The target was a bacterial nuclear transport factor 2 family protein.

Target sequence: MPETTDTLQGLDPAIRAFFDATNSEDTVAFLAAFAPAAVLNDWGRVFRGLDKIAEWNVAENIGVHSRIAVLGTCPATDGRGGLEVKIKVSGEGYNGGGSFVFTTAEGRITSVLIQG

Starting binder sequence: NEREEIEKEVKELTKEAKELIEEVKKEGGDEDKGKKKKDKQIFRLMRLLSSLIRQVDQGNDEVIIVLLKVLIPKMKKALKEKQ

Predicted structure:
């Protein structure tokens, strides 16, 4: 039997923190998972740096009570060594499936690409 | 040093956040019964600010500063638009 908890336990700690913090509405832990110069790209809308990522989080993620279920992972085909995480989001904002493509360095998230 | 600057800044921002929270409590009294969308936004921002204040001096004050700088202007704007 596949076990969903093993999927989360196998994630890079920073990537796991992204999802755990979102699902527990912990804005401090959410931002702490990112490198200071990290970039979040939401369907082409780009948020560079922690202040912009915090604005996104309040407007479109934790601030609208998003809950994210992780469905699986695979290596990204982005040439950057990224990890594609398949997800389903529910909440007061976006609801539906998609994927987040992460890159990390030194235990922190350096980029997130949100796509469908 | 940089830690002392962080501590000073988080104290100043925390003081400002507490004043905004007290302003909401003084005017609202019982915000649990607020039904309008603007009241829900103000209450949500107050909860987020209160949560940040409780986490000061626990190792993440640099992140708390970023969050307070984002949330304080949003709270001020929401309070003015309630008029």
């Amino acid at each position: 039997m596949p076990e969903t908890t093993d999927t989360l336990q196998g994630l890079d700690p920073a990537i796991r923190a992204f999802f755990d913090a979102t699902n527990s509405e912990d804005t401090v832990a959410f931002l702490a998972a990112f490198a200071p110069a990290a970039v979040l790209n939401d369907w082409g809308r780009v948020f560079r740096g922690l202040d912009k990522i915090a604005e996104w989080n309040v407007a479109e993620n934790i601030g609208v009570h998003s809950r994210i279920a992780v469905l699986g992972t695979c290596p990204a085909t982005d040439g950057r060594g990224g990890l594609e995480v398949k997800i389903k989001v529910s909440g007061e904002g976006y609801n539906g499936g998609g994927s987040f493509v992460f890159t990390t360095a030194e235990g922190r998230i350096t980029s997130v690409l949100i796509q469908g | 040093n940089e830690r002392e600057e962080i501590e000073k800044e988080v104290k100043e921002l925390t003081k400002e956040a507490k004043e905004l929270i007290e302003e909401v409590k003084k005017e609202g009294g019982d915000e649990d019964k607020g039904k309008k969308k603007k009241d829900k936004q103000i209450f949500r921002l107050m909860r987020l600010l209160s949560s940040l204040i409780r986490q000061v001096d626990q190792g993440n004050d640099e992140v708390i500063i970023v969050l307070l700088k984002v949330l304080i202007p949003k709270m001020k704007k929401a309070l003015k638009e309630k008029q």

All structures and binding effects described here were computed, and would take experiments to confirm.

## Round 1: R44K and L71A

The binder swaps R44K and L71A came out far behind the starting design in the prediction. On helix 2, R44 had formed hydrogen bonds to the target's H65 and G63 backbone, plus a salt bridge with its E92. On helix 3, L71 had rested against target V58. The variant could not be placed reliably, and either swap might have been responsible.

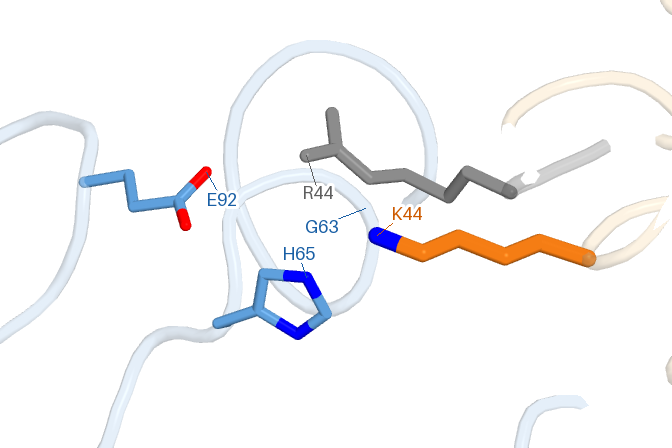
R44K near target G63, H65 and E92, with the variant overlaid on the earlier pose, the old side chain gray, the new one orange and target residues blue. The close-ups each come from a single predicted structure, whose polar contacts are dashed; the text follows the consensus of the predictions, so the two can differ.

## Round 2: E31D and R44K

Paired with E31D, R44K ranked better, and both swaps entered the working design. Lysine preserved the salt bridge to target E92 and the bond to the G63 backbone, while touching H65 without a hydrogen bond. Binder position 31, in a loop, made no lasting contact either way, so the contacts left the gain unexplained. Lysine's acceptance here did suggest that L71A had been the trouble in round 1.

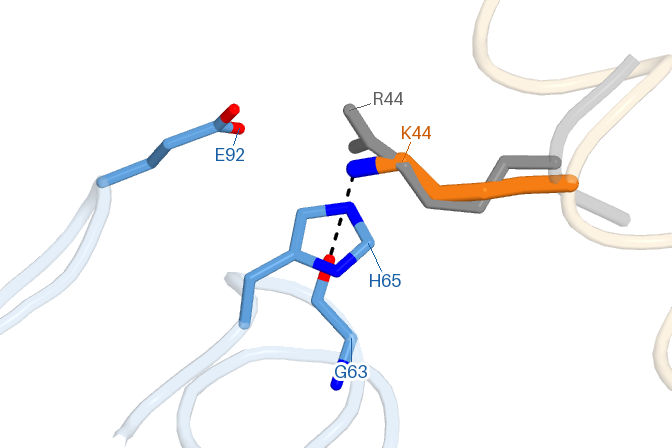
R44K beside target G63, H65 and E92.

## Round 3: L48G and L71I

With L48G and L71I, the modelled interface deteriorated sharply. Binder L48, on helix 2, had only grazed target T27, while L71 had met target V58. No dependable pose remained. Glycine can destabilize a helix and isoleucine branches closer to the backbone than leucine, so either could have disturbed the fit.

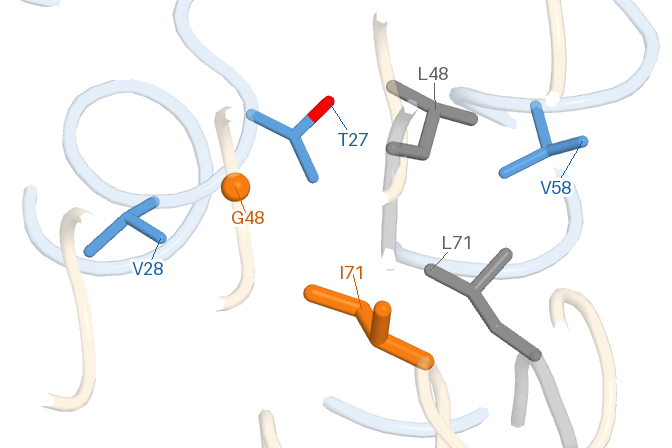
L71I and L48G with target T27, V28 and V58.

## Round 4: L52M and V70R

L52M and V70R made the design much less likely to bind, by the model. Binder L52, on helix 2, had brushed target T27 and V28, and V70, on helix 3, had leaned on target E55. Arginine might seem a natural partner for glutamate, but no convincing complex emerged. Its length may have been hard to accommodate, though the methionine could also have contributed.

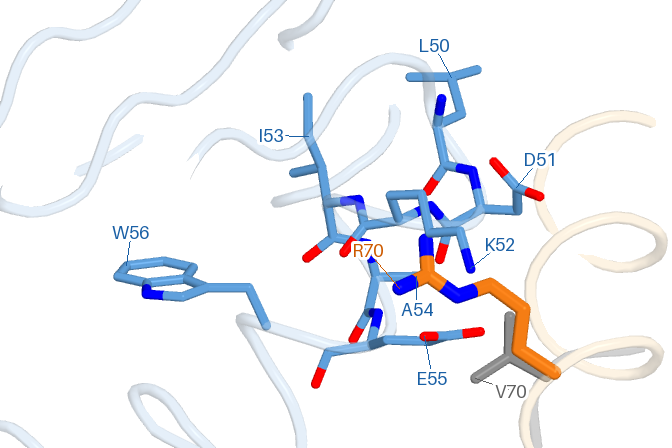
V70R overlaid on the earlier pose, near target residues L50 through W56.

## Round 5: V66I and V70I

Two helix 3 swaps, V66I and V70I, ranked worse than the working design. Binder I70 added target A54 to its E55 contact, but I66 lost target L31 while keeping L50 and D51. The binder's V63 also slipped off target A32. The extra bulk may have eased the helix away from those nonpolar residues.

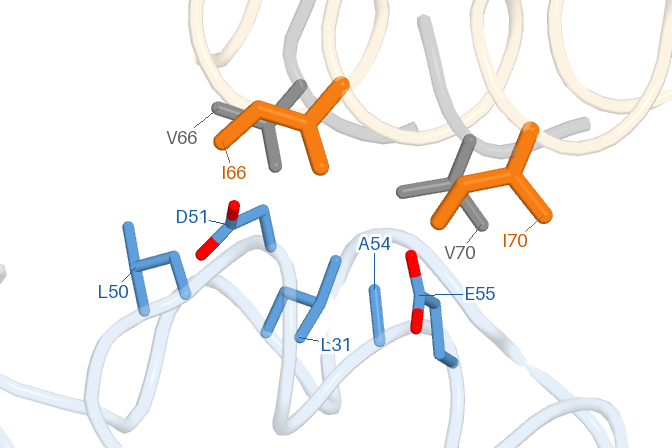
V66I and V70I with target L31, L50, D51, A54 and E55.

## Round 6: K44I and Q55N

The combination of K44I and Q55N was computed to be strongly unfavorable. The binder shifted, and position 44 left target G63, H65 and E92 for E55 and V58. On helix 2, N55 still touched target V28, as glutamine had. Isoleucine's side chain cannot form hydrogen bonds, so a polar anchor may have been lost, although its effect was not separated from that of Q55N.

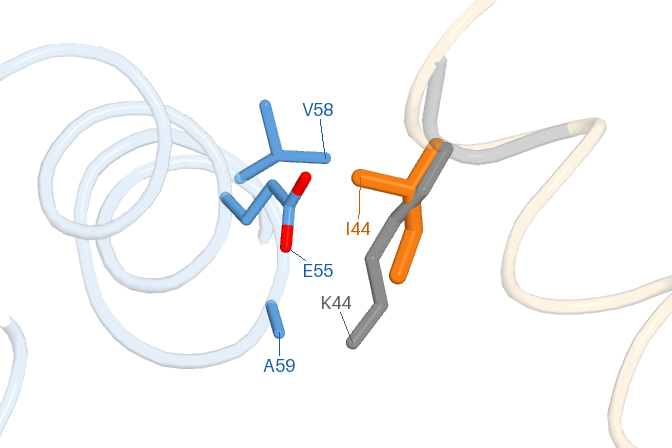
K44I near target E55, V58 and A59, with the old binder overlaid on the new pose.

## Round 7: K44T and V56A

K44T with V56A came out ahead in the prediction, and the pair was carried forward. Threonine gave up the salt bridge to target E92, but sat against G63 and restored a hydrogen bond to H65. Position 44 therefore seemed not to need a positive charge. Binder position 56, on helix 2, had no persistent target contact before or after, yet could have shared in the gain.

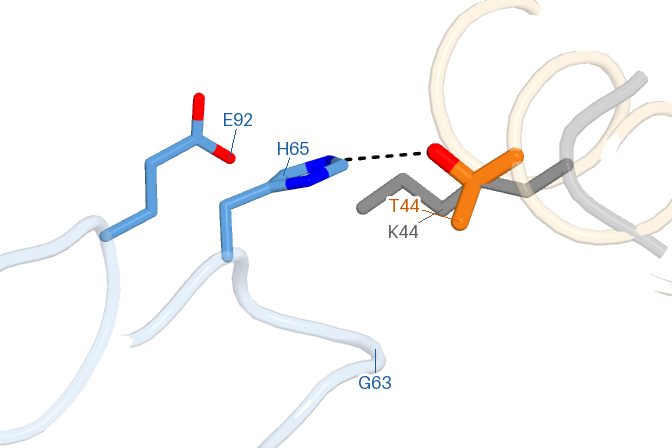
K44T beside target G63, H65 and E92.

## Round 8: L48F and V63T

A variant carrying L48F and V63T ranked far worse. Binder position 48 traded glancing contacts with target E25, T27 and I62 for firmer ones with I62 and G63. On helix 3, T63 kept target V28 and L31 but lost A32. Threonine resembles valine in shape, but its hydroxyl may have been costly among nonpolar neighbors, as may the larger ring at 48.

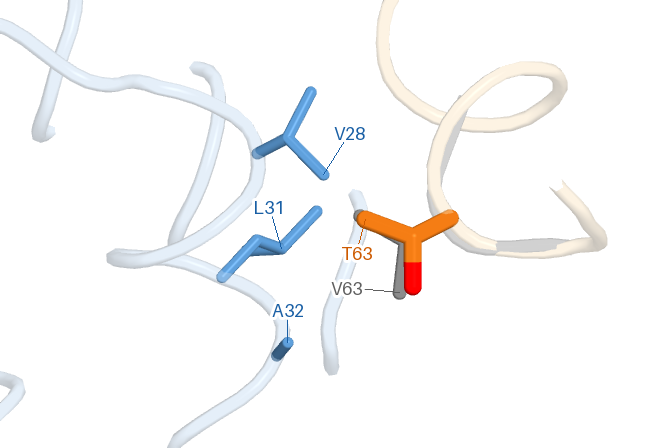
V63T with target V28, L31 and A32.

## Round 9: V70K

On its own, V70K left the design far less likely to bind, by the model. Lysine met target D51 instead of E55, and the whole binder moved. Its T44 lost the hydrogen bond to target H65, while V63 and V66 parted from target V28 and L50, respectively. Together with round 4, this suggested that long, positive side chains fitted poorly here despite the acidic surroundings.

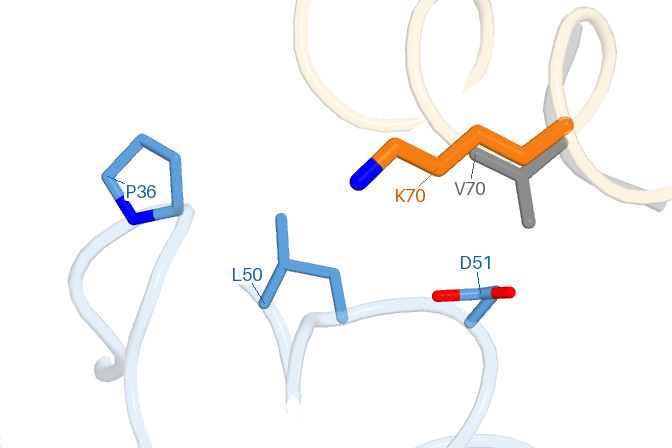
V70K near target P36, L50 and D51, with the old binder overlaid on the new pose.

## Round 10: Q55E and V63A

After Q55E and V63A, the modelled interface deteriorated badly. Binder E55 stayed against target V28 but brought a negative charge close to target D26. Alanine at 63 only skimmed target V28 and L31 and no longer reached A32. Charge repulsion and thinner packing were both plausible causes.

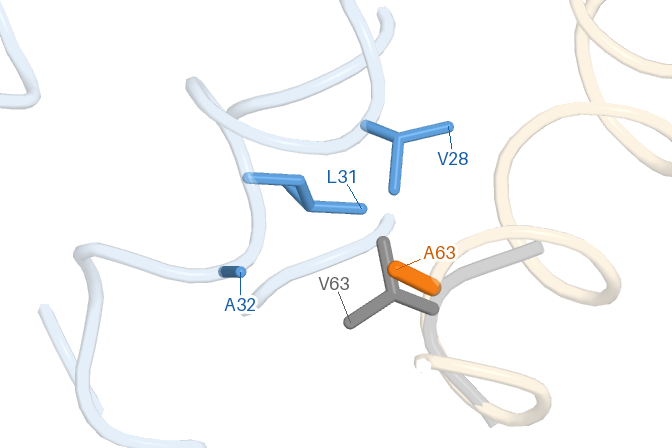
V63A with target V28, L31 and A32.

## Round 11: L67Y

The single swap L67Y came out far behind in the prediction. This helix 3 leucine had nestled against target T27, V28 and L31. Tyrosine lost V28, reached the target's A54 and V58, and formed hydrogen bonds to its N57 and T27 backbone. Meanwhile, binder T44 lost its bond to target H65, and V63 lost target A32. The ring apparently made its new contacts at the expense of the wider fit.

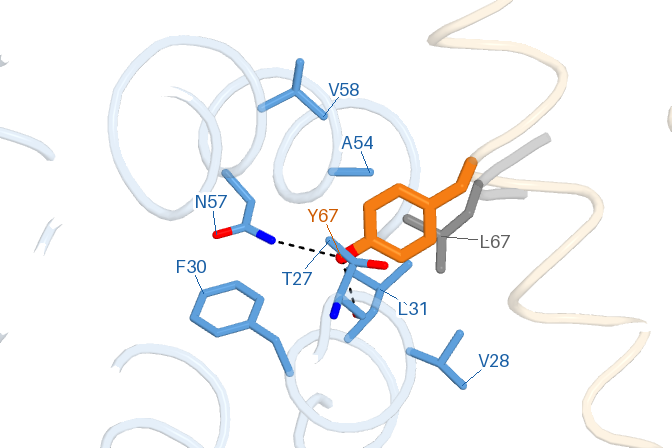
L67Y among target T27, V28, L31, A54, N57 and V58.

## Round 12: V66A and L67Q

V66A and L67Q together were computed to be unfavorable. Binder A66 kept target L50 but lost L31 and D51. Q67 held on to target T27 and L31, lost V28 and bonded to the A54 backbone, while binder V70 picked up target V58. These additions probably could not repay the loss of nonpolar packing.

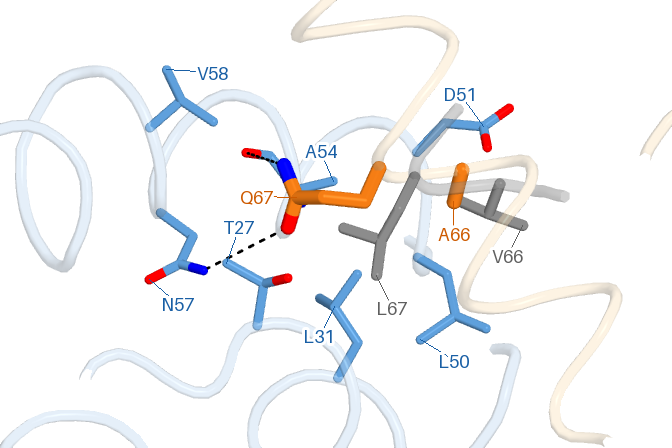
L67Q and V66A with target residues including T27, L31, L50, D51 and A54.

## Round 13: R47N and V70G

With R47N and V70G, the design ranked much worse. The swaps removed a helix 2 salt bridge from R47 to target E25, along with the valine that had rested on target E55. No trustworthy pose was found. Either loss, or a helix loosened by glycine, could have accounted for it.

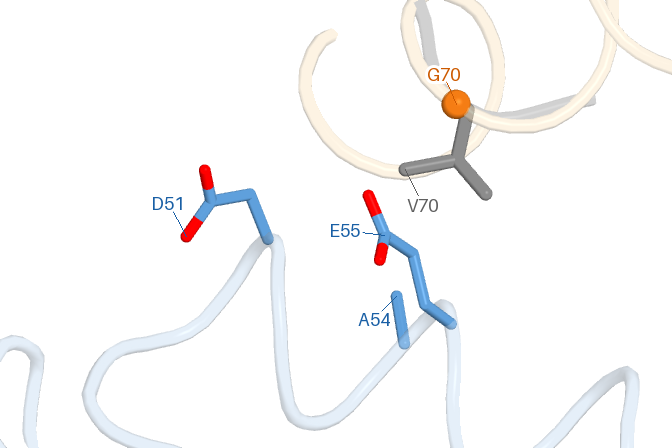
V70G overlaid on the earlier pose, near target D51, A54 and E55.

## Round 14: L52V

L52V improved the modelled interface and joined the working design. Where leucine had only brushed target T27 and V28, the smaller valine settled against V28. Binder L48 gained packing with target I62, and I64 with target V28, although the binder's loop residue N60 left V28. Shortening this side chain may have let the helices seat more closely.

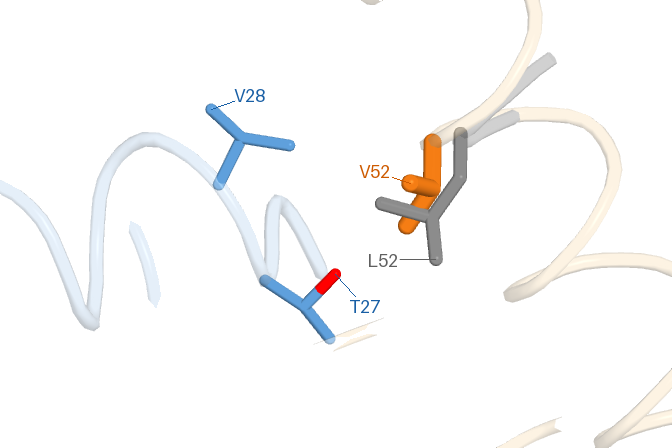
L52V beside target T27 and V28.

## Round 15: L67K

The model judged a design with L67K far less likely to bind. Leucine had covered target T27, V28 and L31, whereas the lysine variant had no reliable placement. Burying a charge on this largely nonpolar patch was the probable cost.

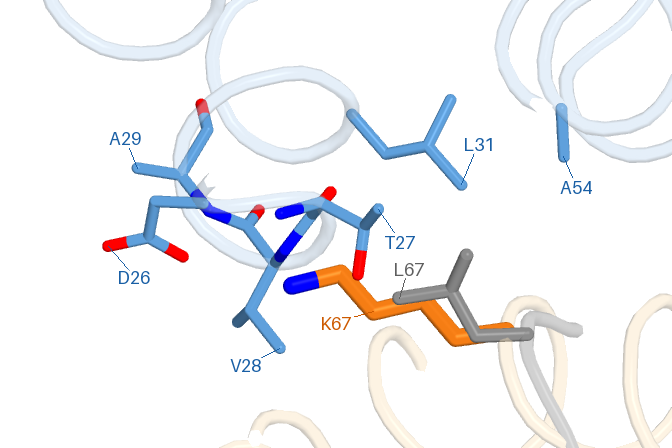
L67K overlaid on the earlier pose, near target residues including T27, V28 and L31.

## Round 16: L48W and V52I

L48W and V52I came out behind in the prediction. Tryptophan added target V58 and G63 to the existing T27 and I62 contacts, and binder I52 remained on target V28. However, binder T44 lost its hold on target G63 and H65, including the hydrogen bond. The large ring may have displaced it, though V52I was not ruled out.

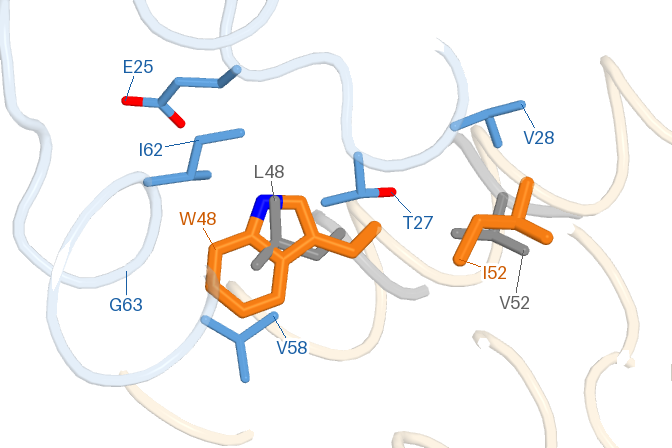
L48W and V52I with target E25, T27, V28, V58, I62 and G63.

## Round 17: D32E and V63I

D32E with V63I ranked about level with the working design, and neither was kept. Binder loop position 32 had no stable target contact in either form. I63 retained target V28 and L31 and also reached A32, suggesting room for a slightly larger nonpolar residue without a clear benefit.

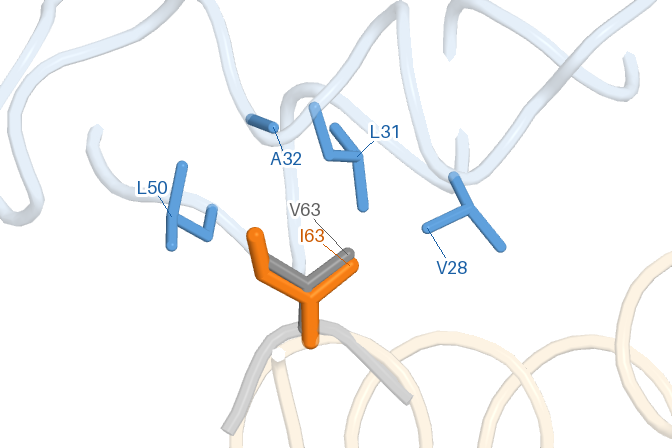
V63I with target V28, L31, A32 and L50.

## The final design and what the predictions favor

The best design came from round 14 and ranked far better than the start, with a confidently predicted interface. It carried E31D, R44T (by way of lysine), L52V and V56A.

Final binder sequence: NEREEIEKEVKELTKEAKELIEEVKKEGGDDDKGKKKKDKQIFTLMRLLSSVIRQADQGNDEVIIVLLKVLIPKMKKALKEKQ

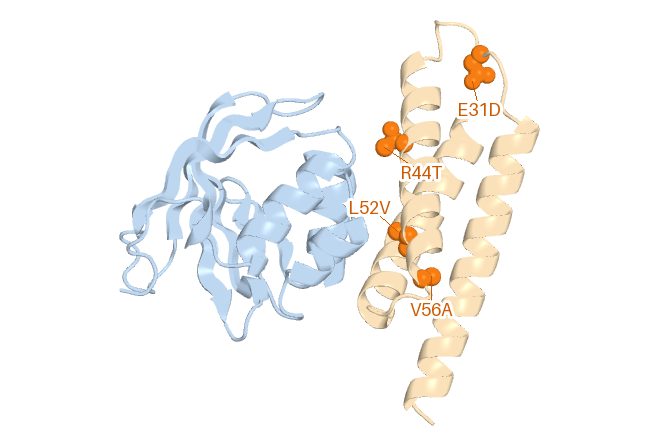
The final complex, with the target pale blue, the binder pale orange and side chains that differ from the start shown as orange spheres.

For this target, the predictions favor modestly sized nonpolar side chains around its T27, V28 and L31. On the binder, that means valine at 52, valine or isoleucine at 63 and leucine at 67, supported by I64. Helix 3 extends the surface with V66 against target L50 and D51, V70 against target E55, and L71 and K74 against target V58. Helix 2 adds L48 against target T27 and I62. The evidence is most direct at binder positions 52, 67 and 70, each of which was changed alone.

Around that core, the predictions favor a polar residue at binder position 44, such as threonine bonded to target H65. The final model also pairs binder K40 and R47 with target E92 and E25, respectively, and places the neutral Q55 in a hydrogen bond with target D26.

The predictions argue against lysine at binder positions 67 and 70, and tyrosine at 67. More tentatively, since the swaps came in pairs, they discourage glycine in the contact helices, large rings at 48, a negative charge at 55, small or polar residues at 63, and reshaping 66 or 71. They favor preserving the fit of both helices over adding contacts at any one position.